The target is a Ras-associating domain-containing protein from Clupeocephala.

Target sequence: MELKVWVDGALRVVCGLSQNTSCQDVVISLAQAIGQTGRYVLIMKVRGTERPLVADECPLQQLVQLGQLASEVQFILRRNGSVLRNGPQEEEISAVK

Starting binder sequence: NNFFSENEEMLVGHFTAKDENGKEEIPIIIPLKVSKSKSEKKEKKRAKRLFKELEKKYPSKEMKKEAKKTLKKILKMIKKIFNQ

Co-folded model of the target and the binder:
Amino acid sequence: MELKVWVDGALRVVCGLSQNTSCQDVVISLAQAIGQTGRYVLIMKVRGTERPLVADECPLQQLVQLGQLASEVQFILRRNGSVLRNGPQEEEISAVK
Amino acid sequence: NNFFSENEEMLVGHFTAKDENGKEEIPIIIPLKVSKSKSEKKEKKRAKRLFKELEKKYPSKEMKKEAKKTLKKILKMIKKIFNQ
Repeated sequence: MELKVWVDGALRVVCGLSQNTSCQDVVISLAQAIGQTGRYVLIMKVRGTERPLVADECPLQQLVQLGQLASEVQFILRRNGSVLRNGPQEEEISAVK
Repeated sequence: NNFFSENEEMLVGHFTAKDENGKEEIPIIIPLKVSKSKSEKKEKKRAKRLFKELEKKYPSKEMKKEAKKTLKKILKMIKKIFNQ
């Protein structure tokens, strides 16, 4: 299955995903394709509300849980962005390779 | 303990394809988590299967050509992983 992710205003499509694919795997793959190391947060945006995903969350499972709202979800990858409180380590993913 | 991280290596294929309407080119990213606890043959087969499914979803001739080039690179990297 696939996930559409916005990176610096450009859309990218991550393919070959499963329900068990982690947010960390998505972030690392995007960072490797871009060729930029750093700290990243994957954001799930629905109707103007943004929620960062932690490393072990599975984005495709999150879409299933949203049901009809899933068609309105945008995924955004932010580099060096601020991390929401209560778990910056869990929400920030280091892409060092 | 998390031995999955030590026994796994992420390979990332990427290429540009046209969207569903055939108008706009977008980057396609294919993460492939290779398990060293499996065989080289098994991981290569899984990669080929993934790219076959991708070609079905994006059937343009240009996309198939780019996907085949990317698959060749991925197969070489799998071989390299298992030869270390």

Every structure and outcome here comes from a model's prediction, and none from an experiment.

## Candidate 1: Phe4Tyr

Q: Is binding predicted to be tighter or looser after the binder edit Phe4Tyr?

A: Tighter. Phe4, in a loop near the binder's N-terminus, has no lasting hold on the target. Tyrosine adds a hydroxyl to the same ring, and Tyr4 hydrogen-bonds to target Asp25 while resting against target Ile28. The binder repositions, and its Phe3 also reaches Ile28. A ring with a polar tip seems well suited to this helix, where an acid lies beside a hydrophobic side chain. This candidate becomes the parent, the design on which further edits are made.

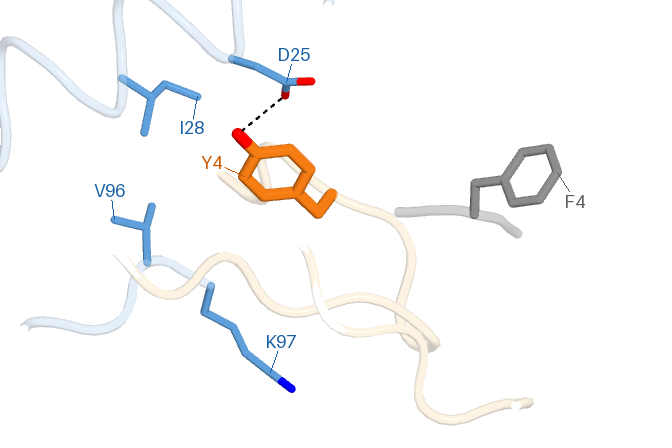
Phe4Tyr, with the old binder laid onto the new pose, showing the old side chain in gray, the new one in orange and target Asp25, Ile28, Val96 and Lys97 in blue. Each close-up shows one of several predicted models, with close polar atoms joined by dashes; a bond that most other predictions lack is treated as absent in the text.

## Candidate 2: Asn1Tyr, Tyr4Arg, Met10Trp

Q: True or false: relative to the parent, Asn1Tyr, Tyr4Arg and Met10Trp together are predicted to favor binding.

A: False; they strongly disfavor it, and the model cannot place the binder reliably. In the parent, Asn1 only grazes target Lys97, Tyr4 holds target Asp25 and Ile28, and Met10, on the first strand, lies against Asp25. Losing the tyrosine or crowding position 10 could each hurt, but the effects cannot be separated. The parent stays.

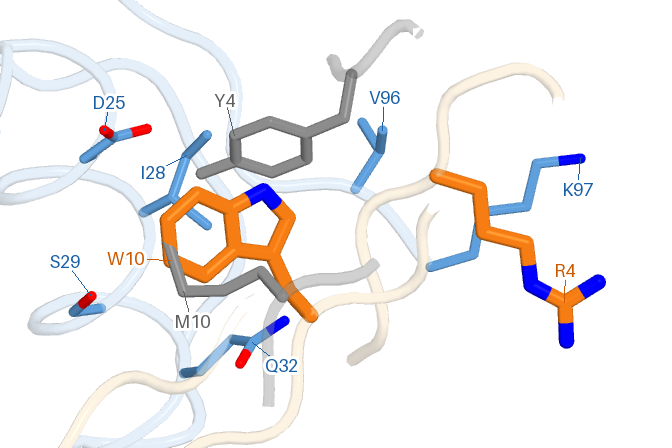
Met10Trp and Tyr4Arg, with target Asp25, Ile28, Ser29, Gln32, Val96 and Lys97.

## Candidate 3: Tyr4Lys

Q: In the model, does Tyr4Lys tighten or loosen the complex?

A: It loosens it greatly. Lysine could in principle pair with target Asp25, yet Lys4 makes no lasting contact and the binder moves. Both the hydrogen bond to Asp25 and the contact with target Ile28 disappear. A flexible, charged chain appears to be a poor substitute for the ring, and Tyr4 is retained.

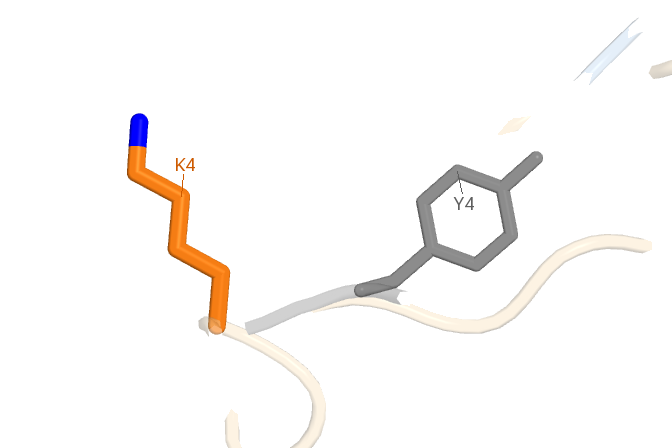
Tyr4Lys, with the old binder laid onto the new pose and no target residue near enough to draw.

## Candidate 4: Met10Tyr, Ile29Leu, Ile74Leu

Q: Is the Met10Tyr, Ile29Leu, Ile74Leu variant a predicted improvement over the parent?

A: No, it's a large step backward. Tyr10 gains a hydrogen bond to target Asp25 but gives up Met10's backbone bond to target Val96, and binder Tyr4 loses its own bond to Asp25. The tyrosines may be competing. On the second strand, Leu29 misses target Ser29 and Leu30, which Ile29 touches, while on the second helix Leu74 lets go of target Ile93. No single edit can be blamed, and none is kept.

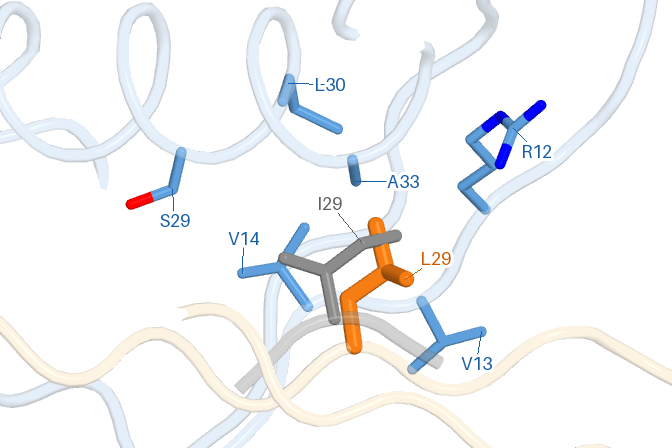
Ile29Leu, with target Arg12, Val13, Val14, Ser29, Leu30 and Ala33.

## Candidate 5: Tyr4Phe, Val12His, Ala17Val

Q: Tyr4Phe, Val12His and Ala17Val: keep or toss, going by predicted binding?

A: Toss; it worsens sharply. Phe4 releases target Asp25 and Ile28. On the first strand, His12 hydrogen-bonds to target Gln32 but loses Val12's contact with target Ser29 and its backbone bond to target Ser94. Binder position 17 stays clear of the target either way. Undoing the earlier gain at position 4 probably contributes, though the other edits may too.

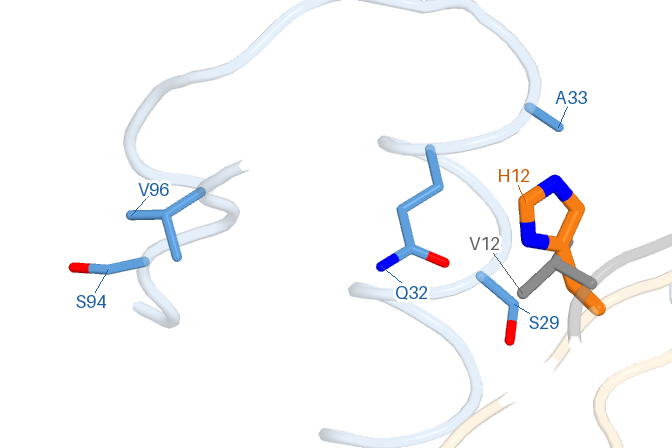
Val12His, with target Ser29, Gln32, Ala33, Ser94 and Val96.

## Candidate 6: Glu9Tyr, Lys38Ser, Glu55Met

Q: Consider Glu9Tyr, Lys38Ser and Glu55Met. Do they raise, lower or preserve predicted binding?

A: They lower it greatly, leaving no trustworthy model of the complex. In the parent, first-strand Glu9 merely brushes target Ala95, Val96 and Lys97, while Lys38 in a loop and Glu55 in the first helix make no lasting contact. These sparse contacts do not explain so large a drop. The parent is unchanged.

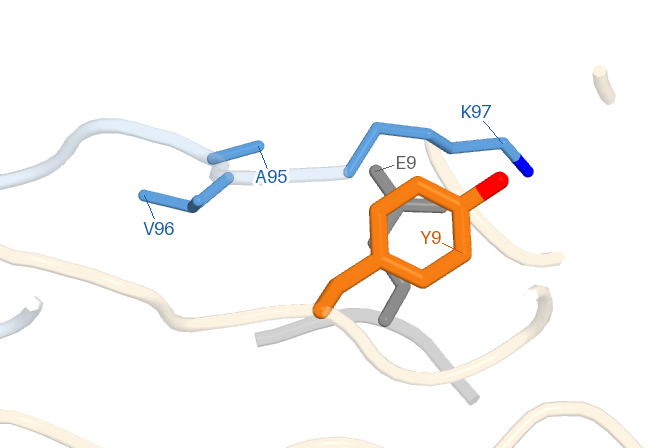
Glu9Tyr laid onto the parent's pose, with target Ala95, Val96 and Lys97.

## Candidate 7: Pro31Ala

Q: Should we expect tighter or looser binding after Pro31Ala?

A: Tighter. Pro31, on the second strand, sits against target Val14, Leu17 and Ser29, but proline has no backbone NH to donate. Ala31 gives up those contacts and forms a backbone hydrogen bond with target Cys15, extending the pairing between binder and target strands. Binder Val12 also reaches target Ala33, and binder Leu50 reaches Cys15. The better pairing probably outweighs the lost packing, which includes binder Ile26 against target Val13 and binder Ile28 against Cys15. This is the new parent.

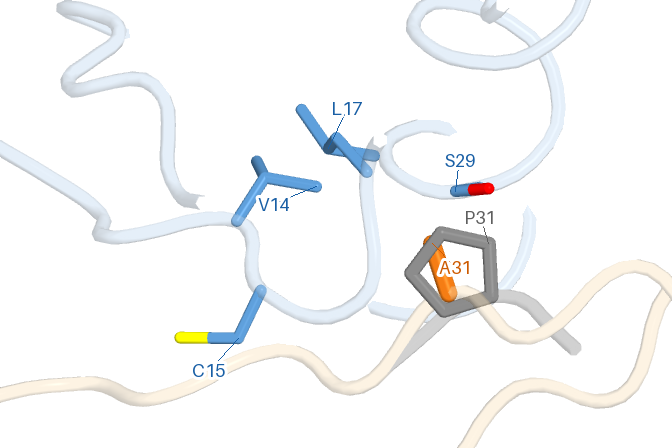
Pro31Ala, with target Val14, Cys15, Leu17 and Ser29.

## Candidate 8: Val12Ala, Ile29Asn, Leu50Ala

Q: True or false: the model favors binding with Val12Ala, Ile29Asn and Leu50Ala over the parent.

A: False; the candidate fares far worse, with no dependable binding arrangement. In the parent, Val12 meets target Ser29, Gln32 and Ala33, Ile29 nestles among target Arg12, Val14, Leu30 and Ala33, and Leu50, from the first helix, covers target Cys15 and Gly16. Shrinking these hydrophobic side chains or making them polar plausibly strips away too much packing, though the share of each is unknown. The edits are dropped.

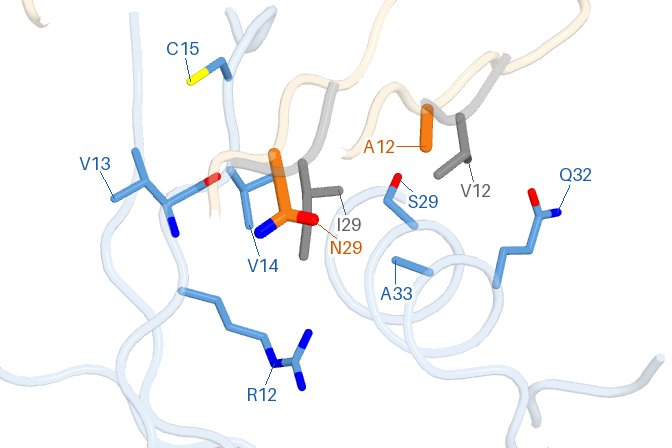
Ile29Asn and Val12Ala laid onto the parent's pose, with target Arg12 through Cys15, Ser29, Gln32 and Ala33.

## Candidate 9: Tyr4His, Ile30Leu, Lys57Phe

Q: Do Tyr4His, Ile30Leu and Lys57Phe tighten or loosen the modelled complex?

A: They loosen it severely, and the binder's position becomes uncertain. Histidine is shorter than Tyr4 and may not reach target Asp25 in the same way. Phenylalanine cannot make the salt bridge that Lys57, on the first helix, forms with target Glu2. Ile30 has only a glancing contact with target Cys15, so the other edits are the likelier suspects. The parent stands.

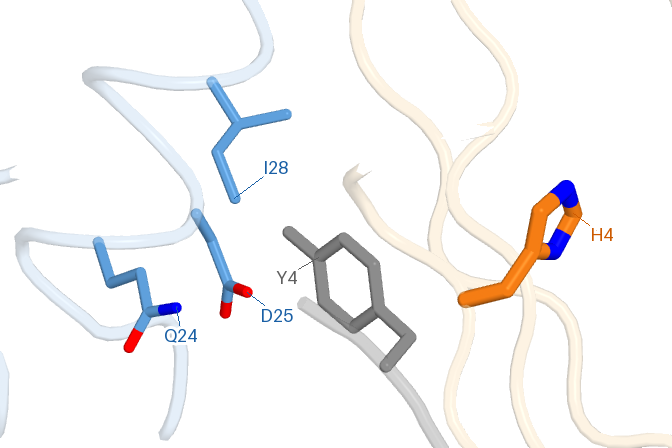
Tyr4His laid onto the parent's pose, with target Gln24, Asp25 and Ile28.

## Candidate 10: Ile29Val

Q: Does Ile29Val improve on the parent's predicted binding?

A: No, it's about on par. Val29 preserves the backbone hydrogen bonds to target Val13 and Cys15 and still touches target Val14 and Ala33. It trades contacts with target Arg12 and Leu30 for target Ser29. Both side chains branch at the beta carbon and suit strands, which may make them interchangeable here. The parent keeps Ile29.

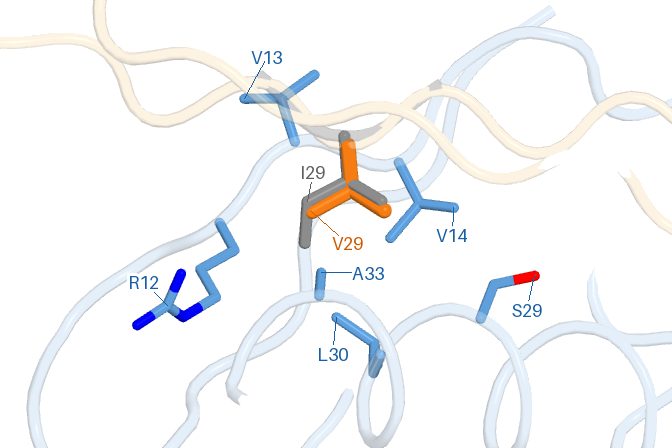
Ile29Val, with target Arg12, Val13, Val14, Ser29, Leu30 and Ala33.

## Candidate 11: Lys33His

Q: Lys33His: keep or toss, as far as computed binding goes?

A: Toss; it is much worse. Lys33, on the second strand, forms a salt bridge with target Asp25. His33 hydrogen-bonds to Asp25 and touches target Thr21, but histidine is mostly uncharged at neutral pH and the salt bridge is gone. Binder Tyr4 also loses its bond to Asp25, and binder Phe3 leaves target Val96. Lysine's charge and reach seem to support the whole arrangement around this acid.

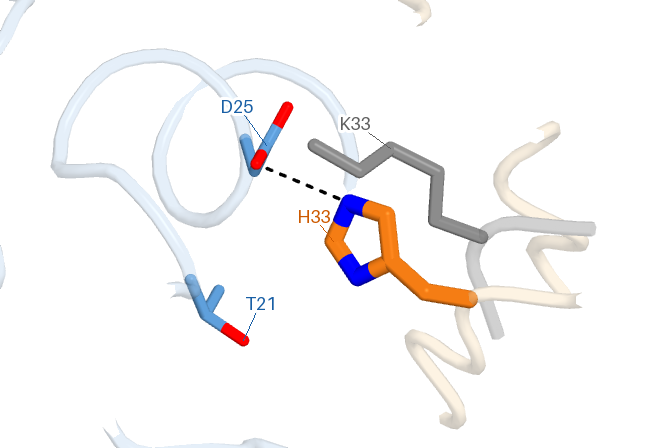
Lys33His, with target Thr21 and Asp25.

## Candidate 12: Ala31Glu

Q: Consider Ala31Glu. Is it expected to raise, lower or preserve binding?

A: Lower it, by a wide margin; the model finds no convincing way to seat the binder. Glutamate could still offer the backbone bond that Ala31 makes with target Cys15, so the side chain is the likely problem. It would bring bulk and charge close to the hydrophobic target residues Val14 and Leu17. Ala31 stays.

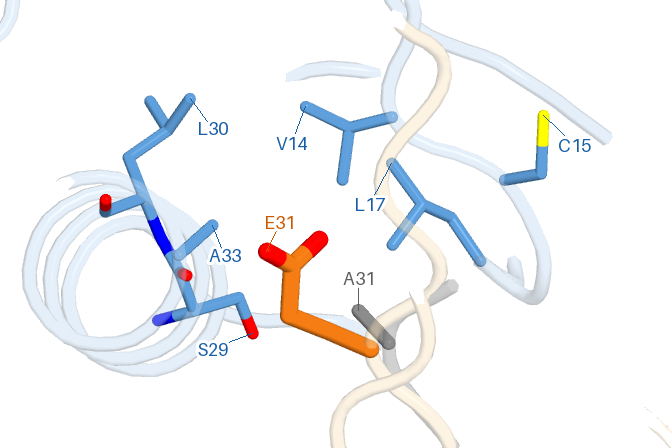
Ala31Glu laid onto the parent's pose, with target Val14, Cys15, Leu17, Ser29, Leu30 and Ala33.

## Candidate 13: Asn2Pro, Glu6Asp, Ile29Val

Q: Tighter or looser predicted binding after Asn2Pro, Glu6Asp and Ile29Val?

A: Tighter. In the binder's N-terminal loop, Pro2 skims target Lys97, whereas Asn2 makes no lasting contact, and position 6 stays off the target. Val29 keeps the strand pairing. Elsewhere, binder Glu9 gains a salt bridge with Lys97, though binder Val12 leaves target Ala33. Since Ile29Val alone is about neutral, the benefit probably involves one or both loop edits, perhaps through a stiffer loop. All three edits pass into the new parent.

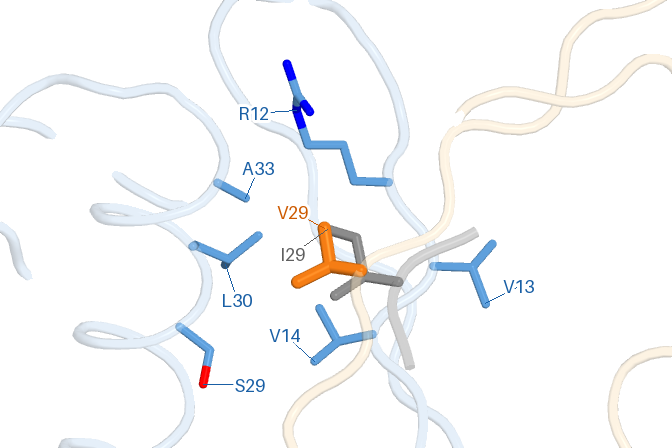
Ile29Val, with target Arg12, Val13, Val14, Ser29, Leu30 and Ala33.

## Candidate 14: Val29Leu

Q: True or false: compared with the parent, Val29Leu would favor binding in the model.

A: False; it would disfavor it. Leu29 retains all of Val29's contacts and adds target Leu30, so the contacts do not account for the decline. One possibility is shape: leucine lacks the beta branch shared by valine and isoleucine, and may sit less comfortably in this strand. Val29 remains.

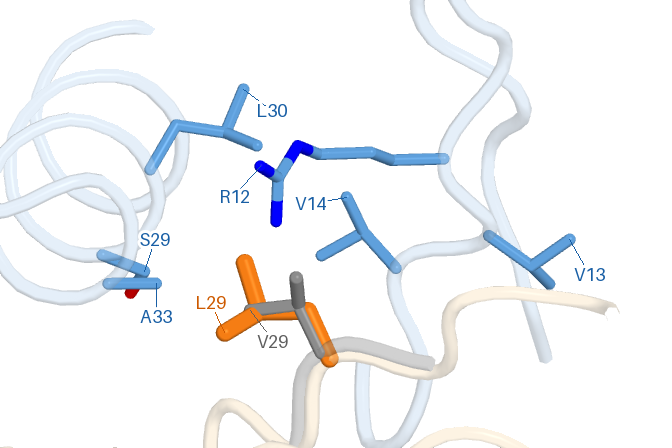
Val29Leu, with target Arg12, Val13, Val14, Ser29, Leu30 and Ala33.

## Candidate 15: His14Met

Q: According to the prediction, does His14Met tighten or loosen the complex?

A: It loosens it. His14, on the first strand, touches target Ala33 and Glu92 and shares a backbone hydrogen bond with Glu92. Met14 keeps only Ala33, and farther away binder Tyr58 loses its hydrogen bond to target Glu2. A polar ring may suit the acidic neighbor better than methionine does, helping hold the backbones together. His14 is kept.

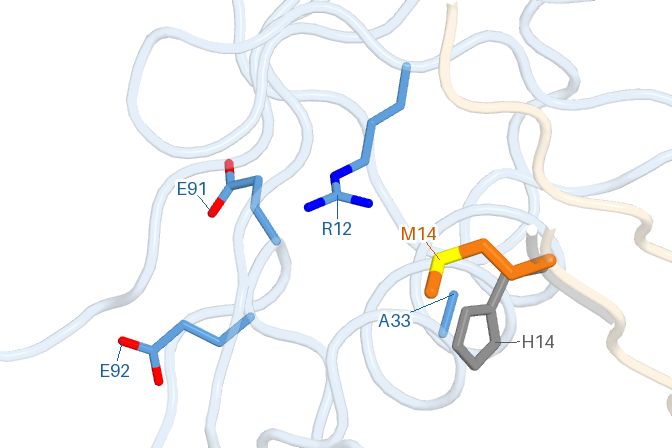
His14Met, with target Arg12, Ala33, Glu91 and Glu92.

## Candidate 16: Ile30Trp, Lys33Asn, Lys57His

Q: Does the model rate the Ile30Trp, Lys33Asn, Lys57His variant an improvement over the parent?

A: No, it's a major step backward, and the placement of the binder is unreliable. The edits remove the lysines that form salt bridges with target Asp25 and Glu2, and put a large ring where Ile30 only grazes target Cys15. The result agrees with the cost of replacing Lys33 alone, but any of the edits could contribute. None is carried forward.

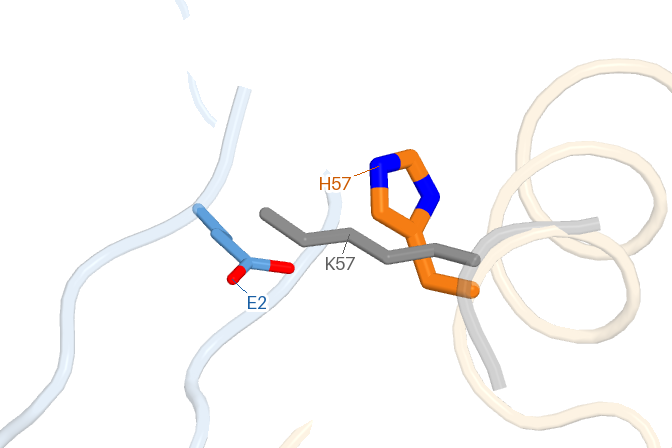
Lys57His laid onto the parent's pose, with target Glu2.

## Candidate 17: Tyr4Phe

Q: Tyr4Phe on its own: keep or toss, by the model's estimate of binding?

A: Toss; binding worsens. In this parent, Tyr4 hydrogen-bonds to target Asp25 and lies against target Ile28, Val96 and Lys97. Phe4 holds none of these, and binder Glu9 loses its salt bridge with Lys97. Only the hydroxyl has been removed, which suggests that its bond anchors the ring in place.

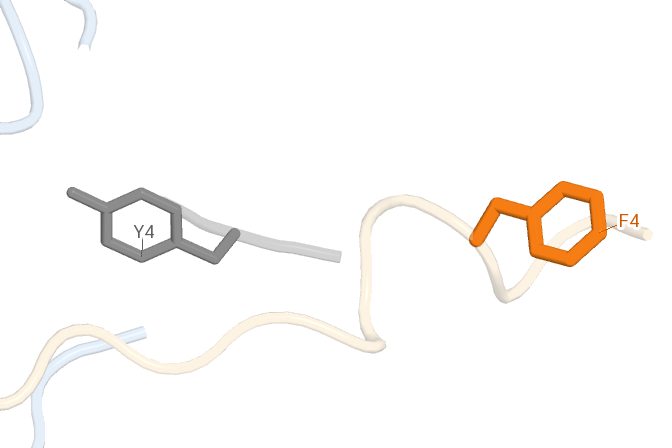
Tyr4Phe, with the old binder laid onto the new pose and no target residue within drawing range.

## Candidate 18: Tyr4Trp

Q: Consider Tyr4Trp. Does it raise, lower or preserve computed binding?

A: Lowers it. Trp4 still hydrogen-bonds to target Asp25 and touches target Ile28, but it misses target Val96 and Lys97, and binder Phe3 comes away from Ile28. A hydrogen bond alone is apparently not enough, and the larger ring may fit less well between the target's helix and C-terminus. Tyr4 stays.

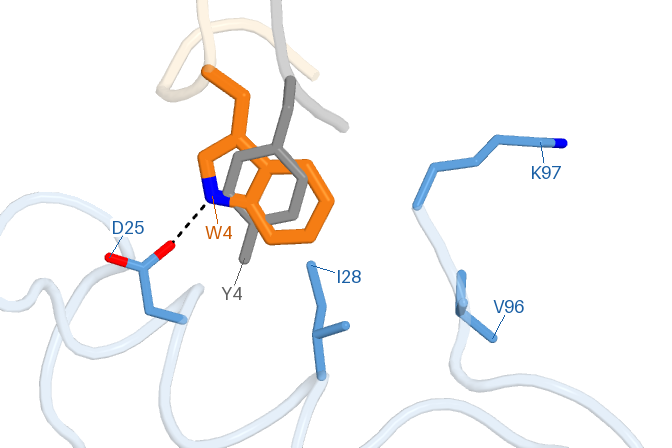
Tyr4Trp, with target Asp25, Ile28, Val96 and Lys97.

## The final design and the target's preferences

The best design is candidate 13, carrying Asn2Pro, Phe4Tyr, Glu6Asp, Ile29Val and Pro31Ala. It is predicted to bind far better than the start, with a confidently modelled interface.

Final binder sequence: NPFYSDNEEMLVGHFTAKDENGKEEIPIVIALKVSKSKSEKKEKKRAKRLFKELEKKYPSKEMKKEAKKTLKKILKMIKKIFNQ

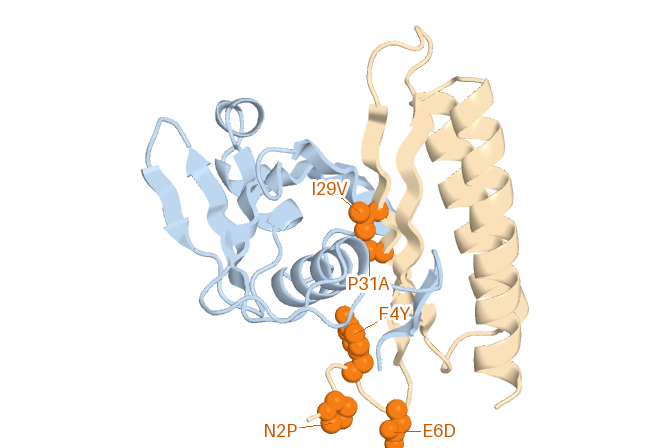
The final complex, with the target pale blue, the binder pale orange and side chains that differ from the start as orange spheres.

The predictions favor a binder that pairs backbones with the target in two places: its second strand along target Val13 to Cys15, and its first along target Glu92 to Val96. On the second strand, they prefer valine or isoleucine to leucine at position 29, and alanine to proline or glutamate at 31, where a small side chain and a free backbone NH seem to matter. On the first, histidine does better than methionine at 14.

Target Asp25 is best served by binder Lys33 and Tyr4 together, the tyrosine supplying both a hydrogen bond and a ring against target Ile28 and Val96. The favored design also keeps hydrophobic Met10, Val12 and Leu50, and sets opposite charges together: binder Lys57 with target Glu2, binder Lys69 and Lys73 with target Glu92, and binder Glu9 with target Lys97. These positions are not tested singly, so their individual worth is less certain.

The predictions argue against removing the charge at 33, adding a bulky acid at 31, replacing Tyr4 even with another aromatic residue, and thinning several hydrophobic contacts at once.